# Side-chain changes in a minibinder against a RimI-like acetylase

The starting design was a 72-residue minibinder directed at a ribosomal protein S18 acetylase RimI-like enzyme from Micromonosporaceae.

Starting design: MPEVDLDDVDSEETRAAFLERFRRLLRSGERAEARRLGRDFAFAAWTTKSYAEEALDLIRKYFGEGALFPPN

Target: MPETVLRPAGATDGGVIARIQLEAWRATYGHLNPAMVEGLDLDKTSENWARAATGTTHRIRVAVSDGTVIGYAVSGPPESEEPEGTGVINAVYLLPSARGIGAGRLLVEDALAGLAASGCTACMLWVAEQNPHARGFYEHLGFRYDGGRDEWRGLPIVRYRRPLAAERPLAPL

Structure prediction before any mutation:
Amino acid sequence: MPETVLRPAGATDGGVIARIQLEAWRATYGHLNPAMVEGLDLDKTSENWARAATGTTHRIRVAVSDGTVIGYAVSGPPESEEPEGTGVINAVYLLPSARGIGAGRLLVEDALAGLAASGCTACMLWVAEQNPHARGFYEHLGFRYDGGRDEWRGLPIVRYRRPLAAERPLAPL
Amino acid sequence: MPEVDLDDVDSEETRAAFLERFRRLLRSGERAEARRLGRDFAFAAWTTKSYAEEALDLIRKYFGEGALFPPN
């Protein structure tokens, strides 16, 4: 069976990432906020992803199976109001055909490892309250609702959080 | 206070309305509301054709790069 491998996103991945994002948003938000999804511009979104892939602020990884990009994840710094040591997973999306093979778990675990390597001690994310599938996915991966609530484009969003494993202490001399 | 039309972020009118409201909210100490407005605008500008660099720079200045990515 082809193995799923992770790699950094590059500028040439902009188109495939944009298509995955658009498909996932249509499935997730199309019935909740049709206008938001209807206005998406694939070319602009592709250009934004290509640019983001060359940036240094956010870590963007793609999952590849059998030579095909099937998913991506974005992680990086929080908004400035979050406690020190907090990292964020901004996005984890997969093609529908790639669900159920563990690629989502691999992308999340890789993002958590990257945040821990950057010195983060906790990871948070926002997820739509009306997305029970995504909430269940993150709960299974050790995230818990932390009481945070907000709105995004009029949709209720809830904050989930989990600790990151502490880095091993330096070996004693 | 002018209304910010998130379905029309590519217009000069919407960009100007965002800048006026965002700055006013910050001056009045309504930081949570400014953050929410910034997050919504940055997302709309990200996914559409937009020449909103001044607005994105202002959001980045006050709330960091993390505010420029949409929620999961």

The binder's second helix ran from the target's acidic Glu79 and Asp150, past Trp152 and Trp25, to Asn48 and Trp49. Its C-terminal loop lay against the same tryptophans and ended with Asn72 hydrogen-bonded to the target's strands. All structures and binding outcomes described here were predicted by a model, not measured.

## Tyr51Asp and Pro70Ala

The first trial changed two loop residues: Tyr51, which had no consistent target contact, and Pro70, which rested on target Trp25 and Trp152. Computed binding went up, and this variant became the incumbent, the design on which further changes were made. Ala70 kept both tryptophan contacts, while Pro71 gained a hydrogen bond to target Tyr93 and Asn72 gained bonds to target Tyr29 and Ile89. Contacts with target Thr57, Glu79 and Ser80 loosened. A more flexible tail may have settled better, although neither change was tested alone.

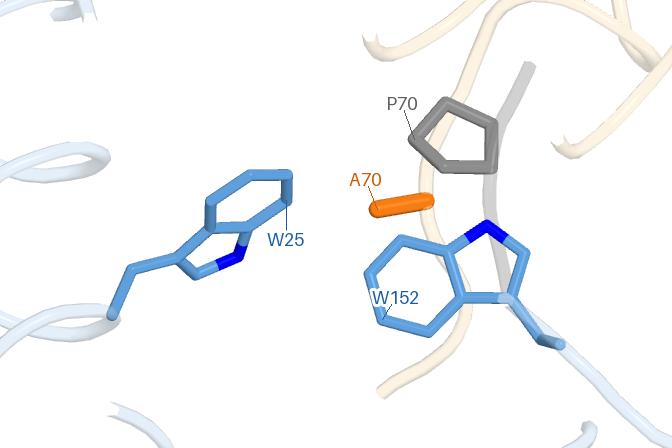
Pro70Ala beside target Trp25 and Trp152, with the old side chain in gray, the new one in orange and target residues in blue. The close-ups each come from a single predicted structure, whose polar contacts are dashed; the discussion ignores those that don't recur across predictions.

## Arg39Asn

Arg39, on the binder's second helix, formed salt bridges with target Glu79 and Asp150 and leaned on Trp152. With asparagine there, the modelled interface deteriorated sharply. The binder could not be placed reliably, probably because a short, neutral amide lacks the reach and charge that suit this acidic patch.

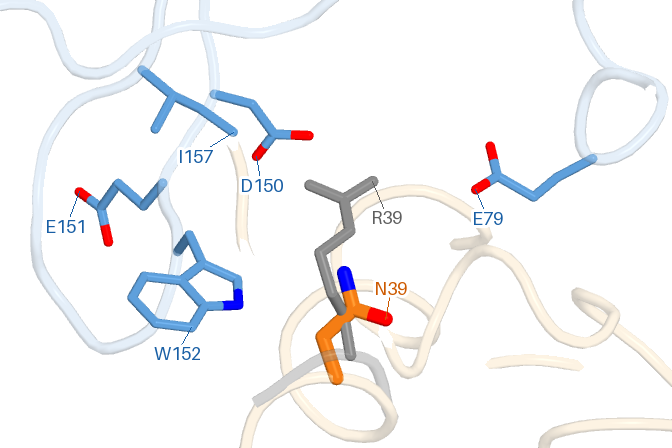
Arg39Asn with target Glu79, Asp150 and Trp152.

## Pro71Ala

In the binder's tail, Pro71 lay against target Trp126 and Trp152, its backbone bonded to Tyr93. The alanine variant was less likely to bind, by the model. It retained the Tyr93 and Trp152 contacts but lost Trp126, and neighbouring Asn72 came away from target Val127. The proline ring may both fill this aromatic site and orient the last residue.

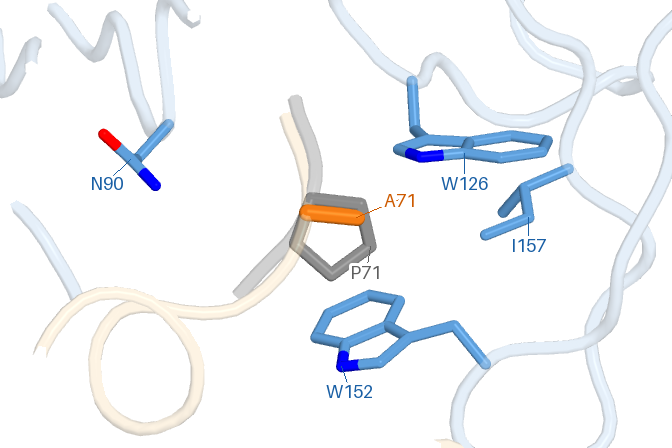
Pro71Ala among target Trp126, Trp152 and Ile157.

## Asp7His and Arg35Leu

Binder loop residue Asp7 only grazed target Ala35 and Arg153, whereas Arg35 on the binder's second helix touched target Ser80 and paired with Asp150. Replacing both sent computed binding steeply down, leaving no dependable arrangement of the complex. Loss of the salt bridge is a plausible cause, but a contribution from His7 cannot be excluded.

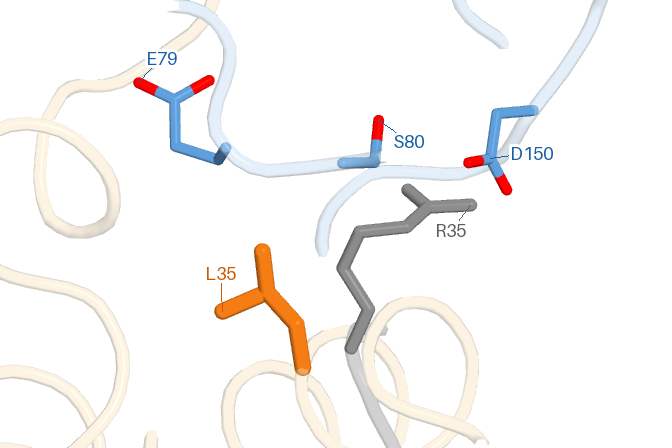
Arg35Leu with target Glu79, Ser80 and Asp150.

## Ala67Lys

Ala67, in the binder's C-terminal loop, made marginal contact with target Glu79. By the model, lysine made the design far less likely to bind, and its position on the target became uncertain. Despite the nearby opposite charge, the long side chain may have disturbed the path of the loop.

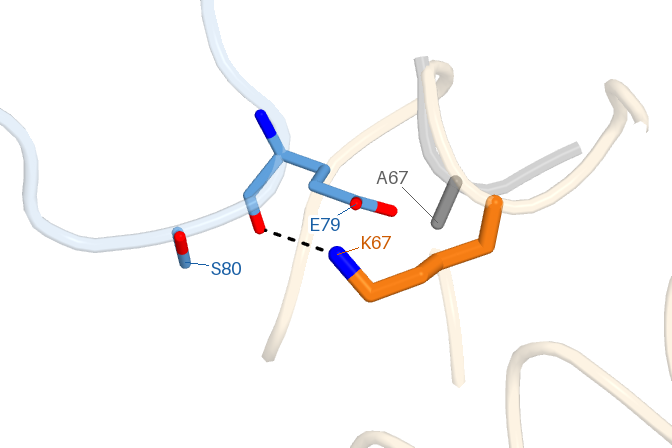
Ala67Lys near target Glu79 and Ser80.

## Phe63Ile

Phe63 on the binder's third helix also just reached target Glu79. Isoleucine left computed binding about the same, and the incumbent was retained. Ile63 sat more firmly against Glu79, but a hydrocarbon side chain presumably gains little from an acidic partner.

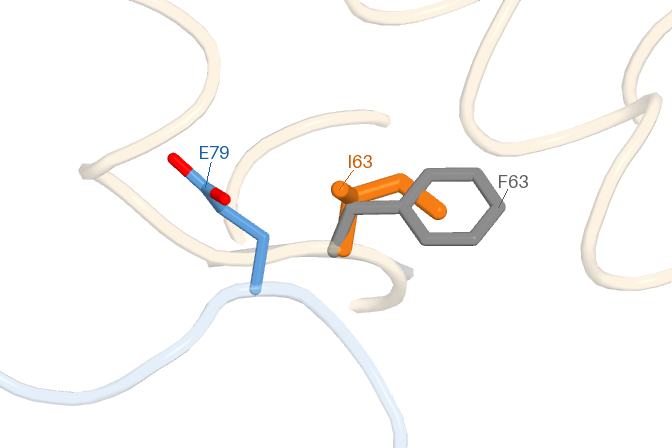
Phe63Ile beside target Glu79.

## Leu6Tyr and Glu65Gln

This trial altered two binder loops, where Leu6 rested on target Arg153 and Glu65 brushed target Thr57 and His58. The modelled interface deteriorated. Tyr6 still met Arg153, and Gln65 added only a faint contact with target Ala52, so the contacts neither explain the decline nor assign it to one change.

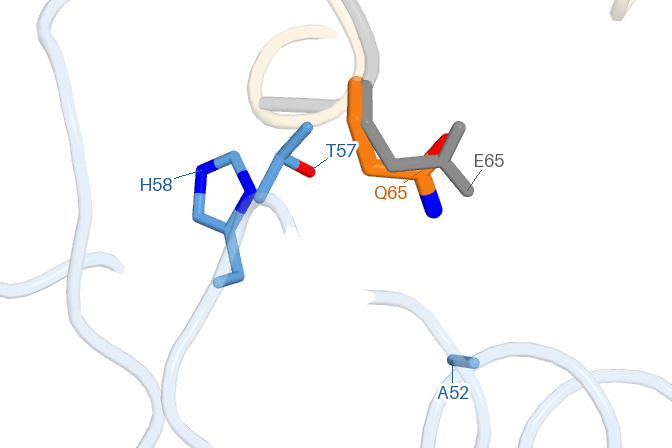
Glu65Gln with target Ala52, Thr57 and His58.

## Phe43Ser

Phe43 projected from the binder's second helix onto target Trp25 and Trp152. With serine, computed binding went up markedly, giving a new incumbent. Ser43 stayed against Trp152 and hydrogen-bonded to both it and target Arg153, while binder Leu6 lost contact with that arginine. Tryptophan and arginine are both hydrogen-bond donors, so a small hydroxyl group may suit this spot better than a bulky ring.

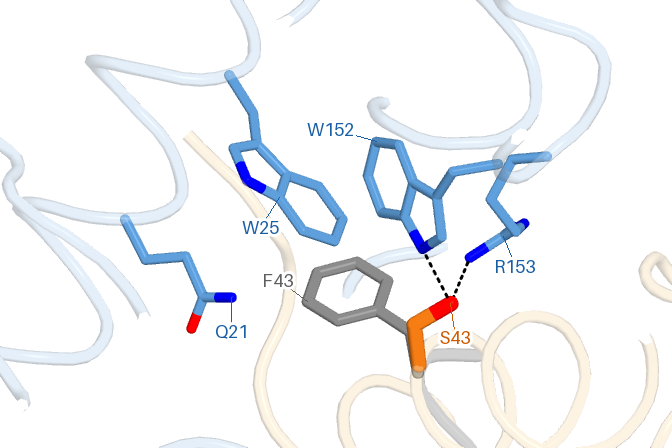
Phe43Ser with target Trp25, Trp152 and Arg153.

## Arg39Pro and Ala44Gly

Both changes fell in the second helix, where Arg39 engaged target Asp150 and Trp152, and Ala44 lightly touched target Arg153. The variant was much less likely to bind, by the model, which found no reliable placement for it. Proline and glycine both tend to destabilize helices, which may have compounded the loss of the arginine.

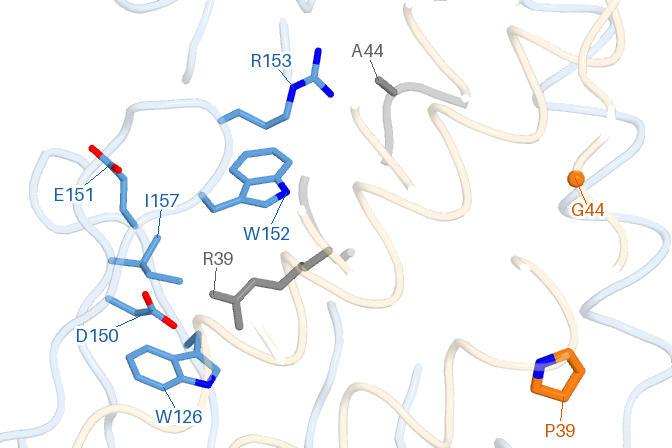
Arg39Pro and Ala44Gly laid onto the earlier design's pose, near target Asp150, Trp152 and Arg153.

## Ala44Thr

Binder Ala44, at the fringe of target Arg153, was next changed alone. The modelled interface was essentially unchanged in quality, and threonine was not carried forward. Thr44 hydrogen-bonded to Arg153 and binder Thr47 to target Thr45, but Ser43 lost its own bond to Arg153. The gains and the loss may have cancelled.

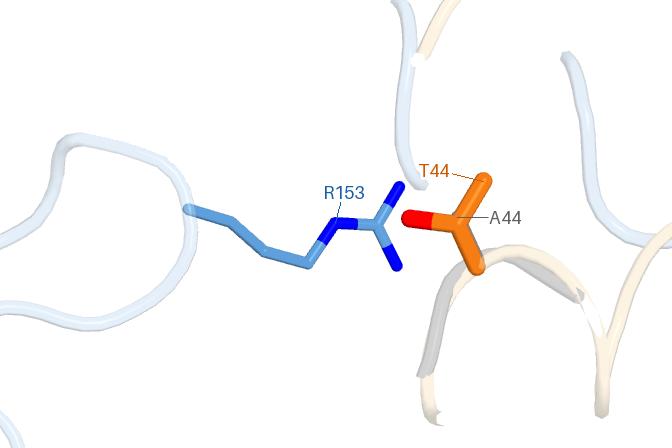
Ala44Thr beside target Arg153.

## Ser43Asp

Aspartate replaced the binder serine that hydrogen-bonded to target Trp152 and Arg153. Computed binding dropped a long way. Asp43 formed a salt bridge with Arg153 and touched target Trp25 and Trp152, but the hydrogen bond to Trp152 disappeared and binder Ala70 lost contact with Trp25. Placing a charge among tryptophans probably cost more than the salt bridge returned.

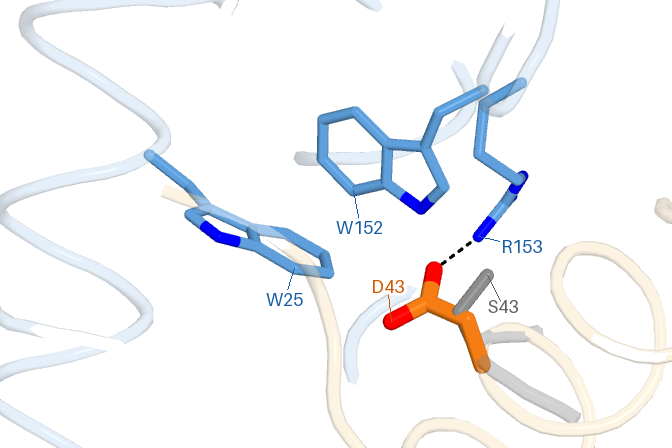
Ser43Asp with target Trp25, Trp152 and Arg153.

## Asn72Ser

The binder's terminal Asn72 hydrogen-bonded to target Tyr29, Tyr138 and the backbones of Val92 and Trp126, and nestled against Ala91 and Val127. On the change to serine, the modelled interface deteriorated severely, and no trustworthy bound structure emerged. Serine is probably too short to bridge the strands as the amide did.

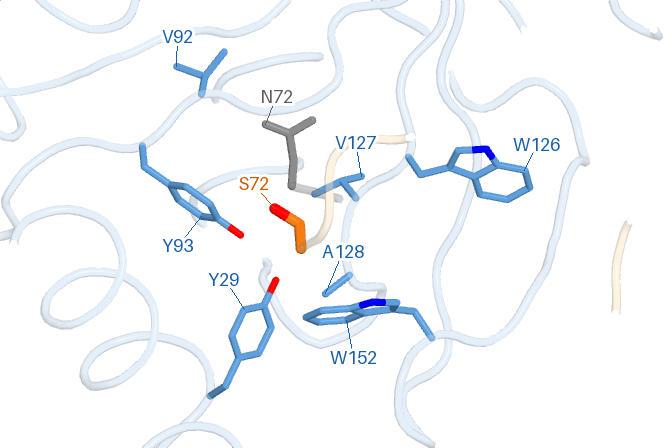
Asn72Ser laid onto the earlier design's pose, among target Tyr29, Val92, Trp126 and Val127.

## Ala45His

Ala45 on the second helix skimmed target Lys44 and Asn48. Histidine made binding less likely, by the model. It showed the same faint contacts, which leaves the decline unexplained.

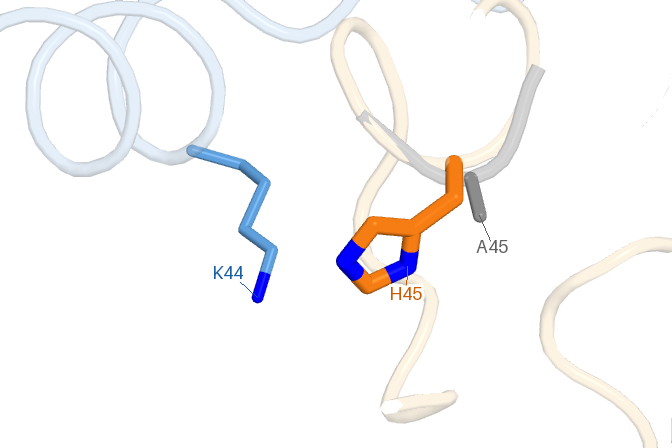
Ala45His near target Lys44.

## Asp8Asn

Asp8 lay in the binder's N-terminal loop without a lasting target contact. The modelled interface improved with asparagine, and the variant became the incumbent. Asn8 likewise stayed clear of the target. Elsewhere, binder Glu53 gained a salt bridge with target Lys44, Asn72 bonded to the backbone of target Asn90, and Thr47 exchanged target Leu40 for Leu22. Removing the charge presumably acted indirectly.

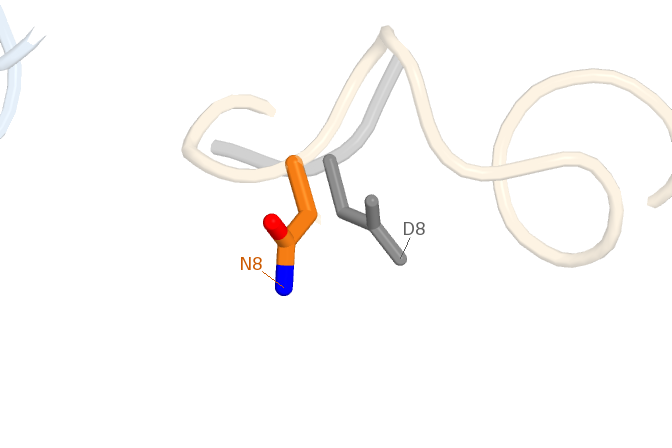
Asp8Asn, with no target residue close enough to be drawn.

## Glu65Ser

Binder loop residue Glu65 still made only glancing contact with target Thr57 and His58. Computed binding went down with serine. Those contacts persisted, but the second helix shifted partners: Arg31 and Arg35 paired with target Glu81, while Arg39 lost its bond to target Glu151 and Thr47 left target Leu22. Both variants lacking Glu65 fared worse, so its charge may help to position the binder.

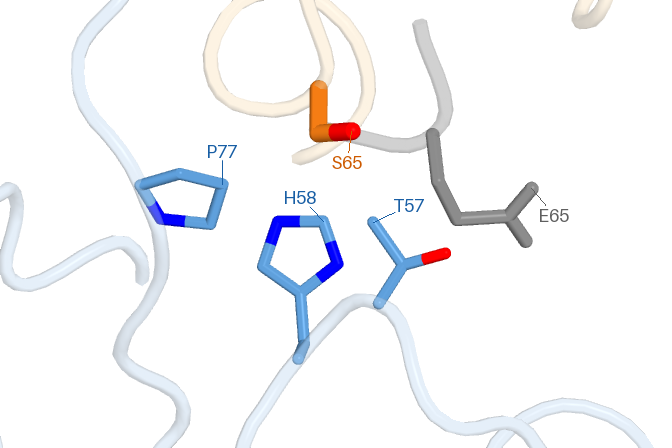
Glu65Ser with target Thr57, His58 and Pro77.

## The design carrying Asp8Asn, Phe43Ser, Tyr51Asp and Pro70Ala

The best design combined these four changes. By the model it was far more likely to bind than the starting design, and its interface was predicted with confidence.

Final sequence: MPEVDLDNVDSEETRAAFLERFRRLLRSGERAEARRLGRDFASAAWTTKSDAEEALDLIRKYFGEGALFAPN

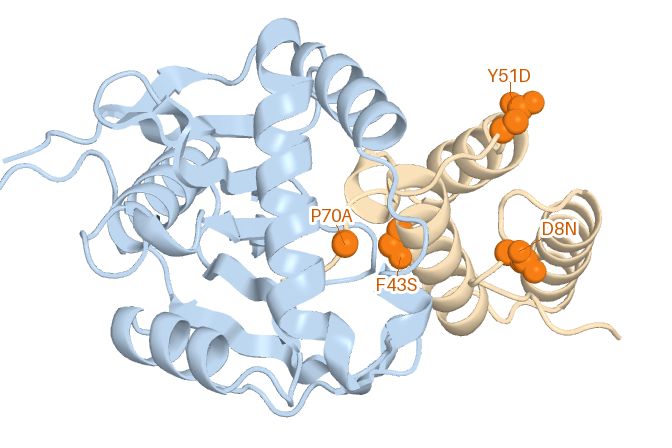
The final complex, with the target in pale blue, the binder in pale orange and side chains that differ from the start as orange spheres.

The predictions favored a binder that holds this target with a helix and a C-terminal tail. On the helix, they favored long, positive side chains facing the acidic patch around target Asp150, most clearly Arg39 and probably Arg35. Position 43 did best with a small, neutral hydrogen-bonding residue beside target Trp152 and Arg153. In the tail, proline was preferred at 71, against target Trp126 and Trp152, and asparagine at 72, bonded to the strand backbones, while alanine sufficed at 70. Binder Arg36, Asp40, Trp46, Thr47 and Phe69 also carried the modelled interface but were never varied.

The predictions argued against shortening Arg39, Pro71 or Asn72, against phenylalanine or a negative charge at 43, and probably against helix-breaking residues in the second helix. Even lightly contacting positions called for care: larger side chains at 45 and 67 lowered computed binding, as did giving up the glutamate at 65.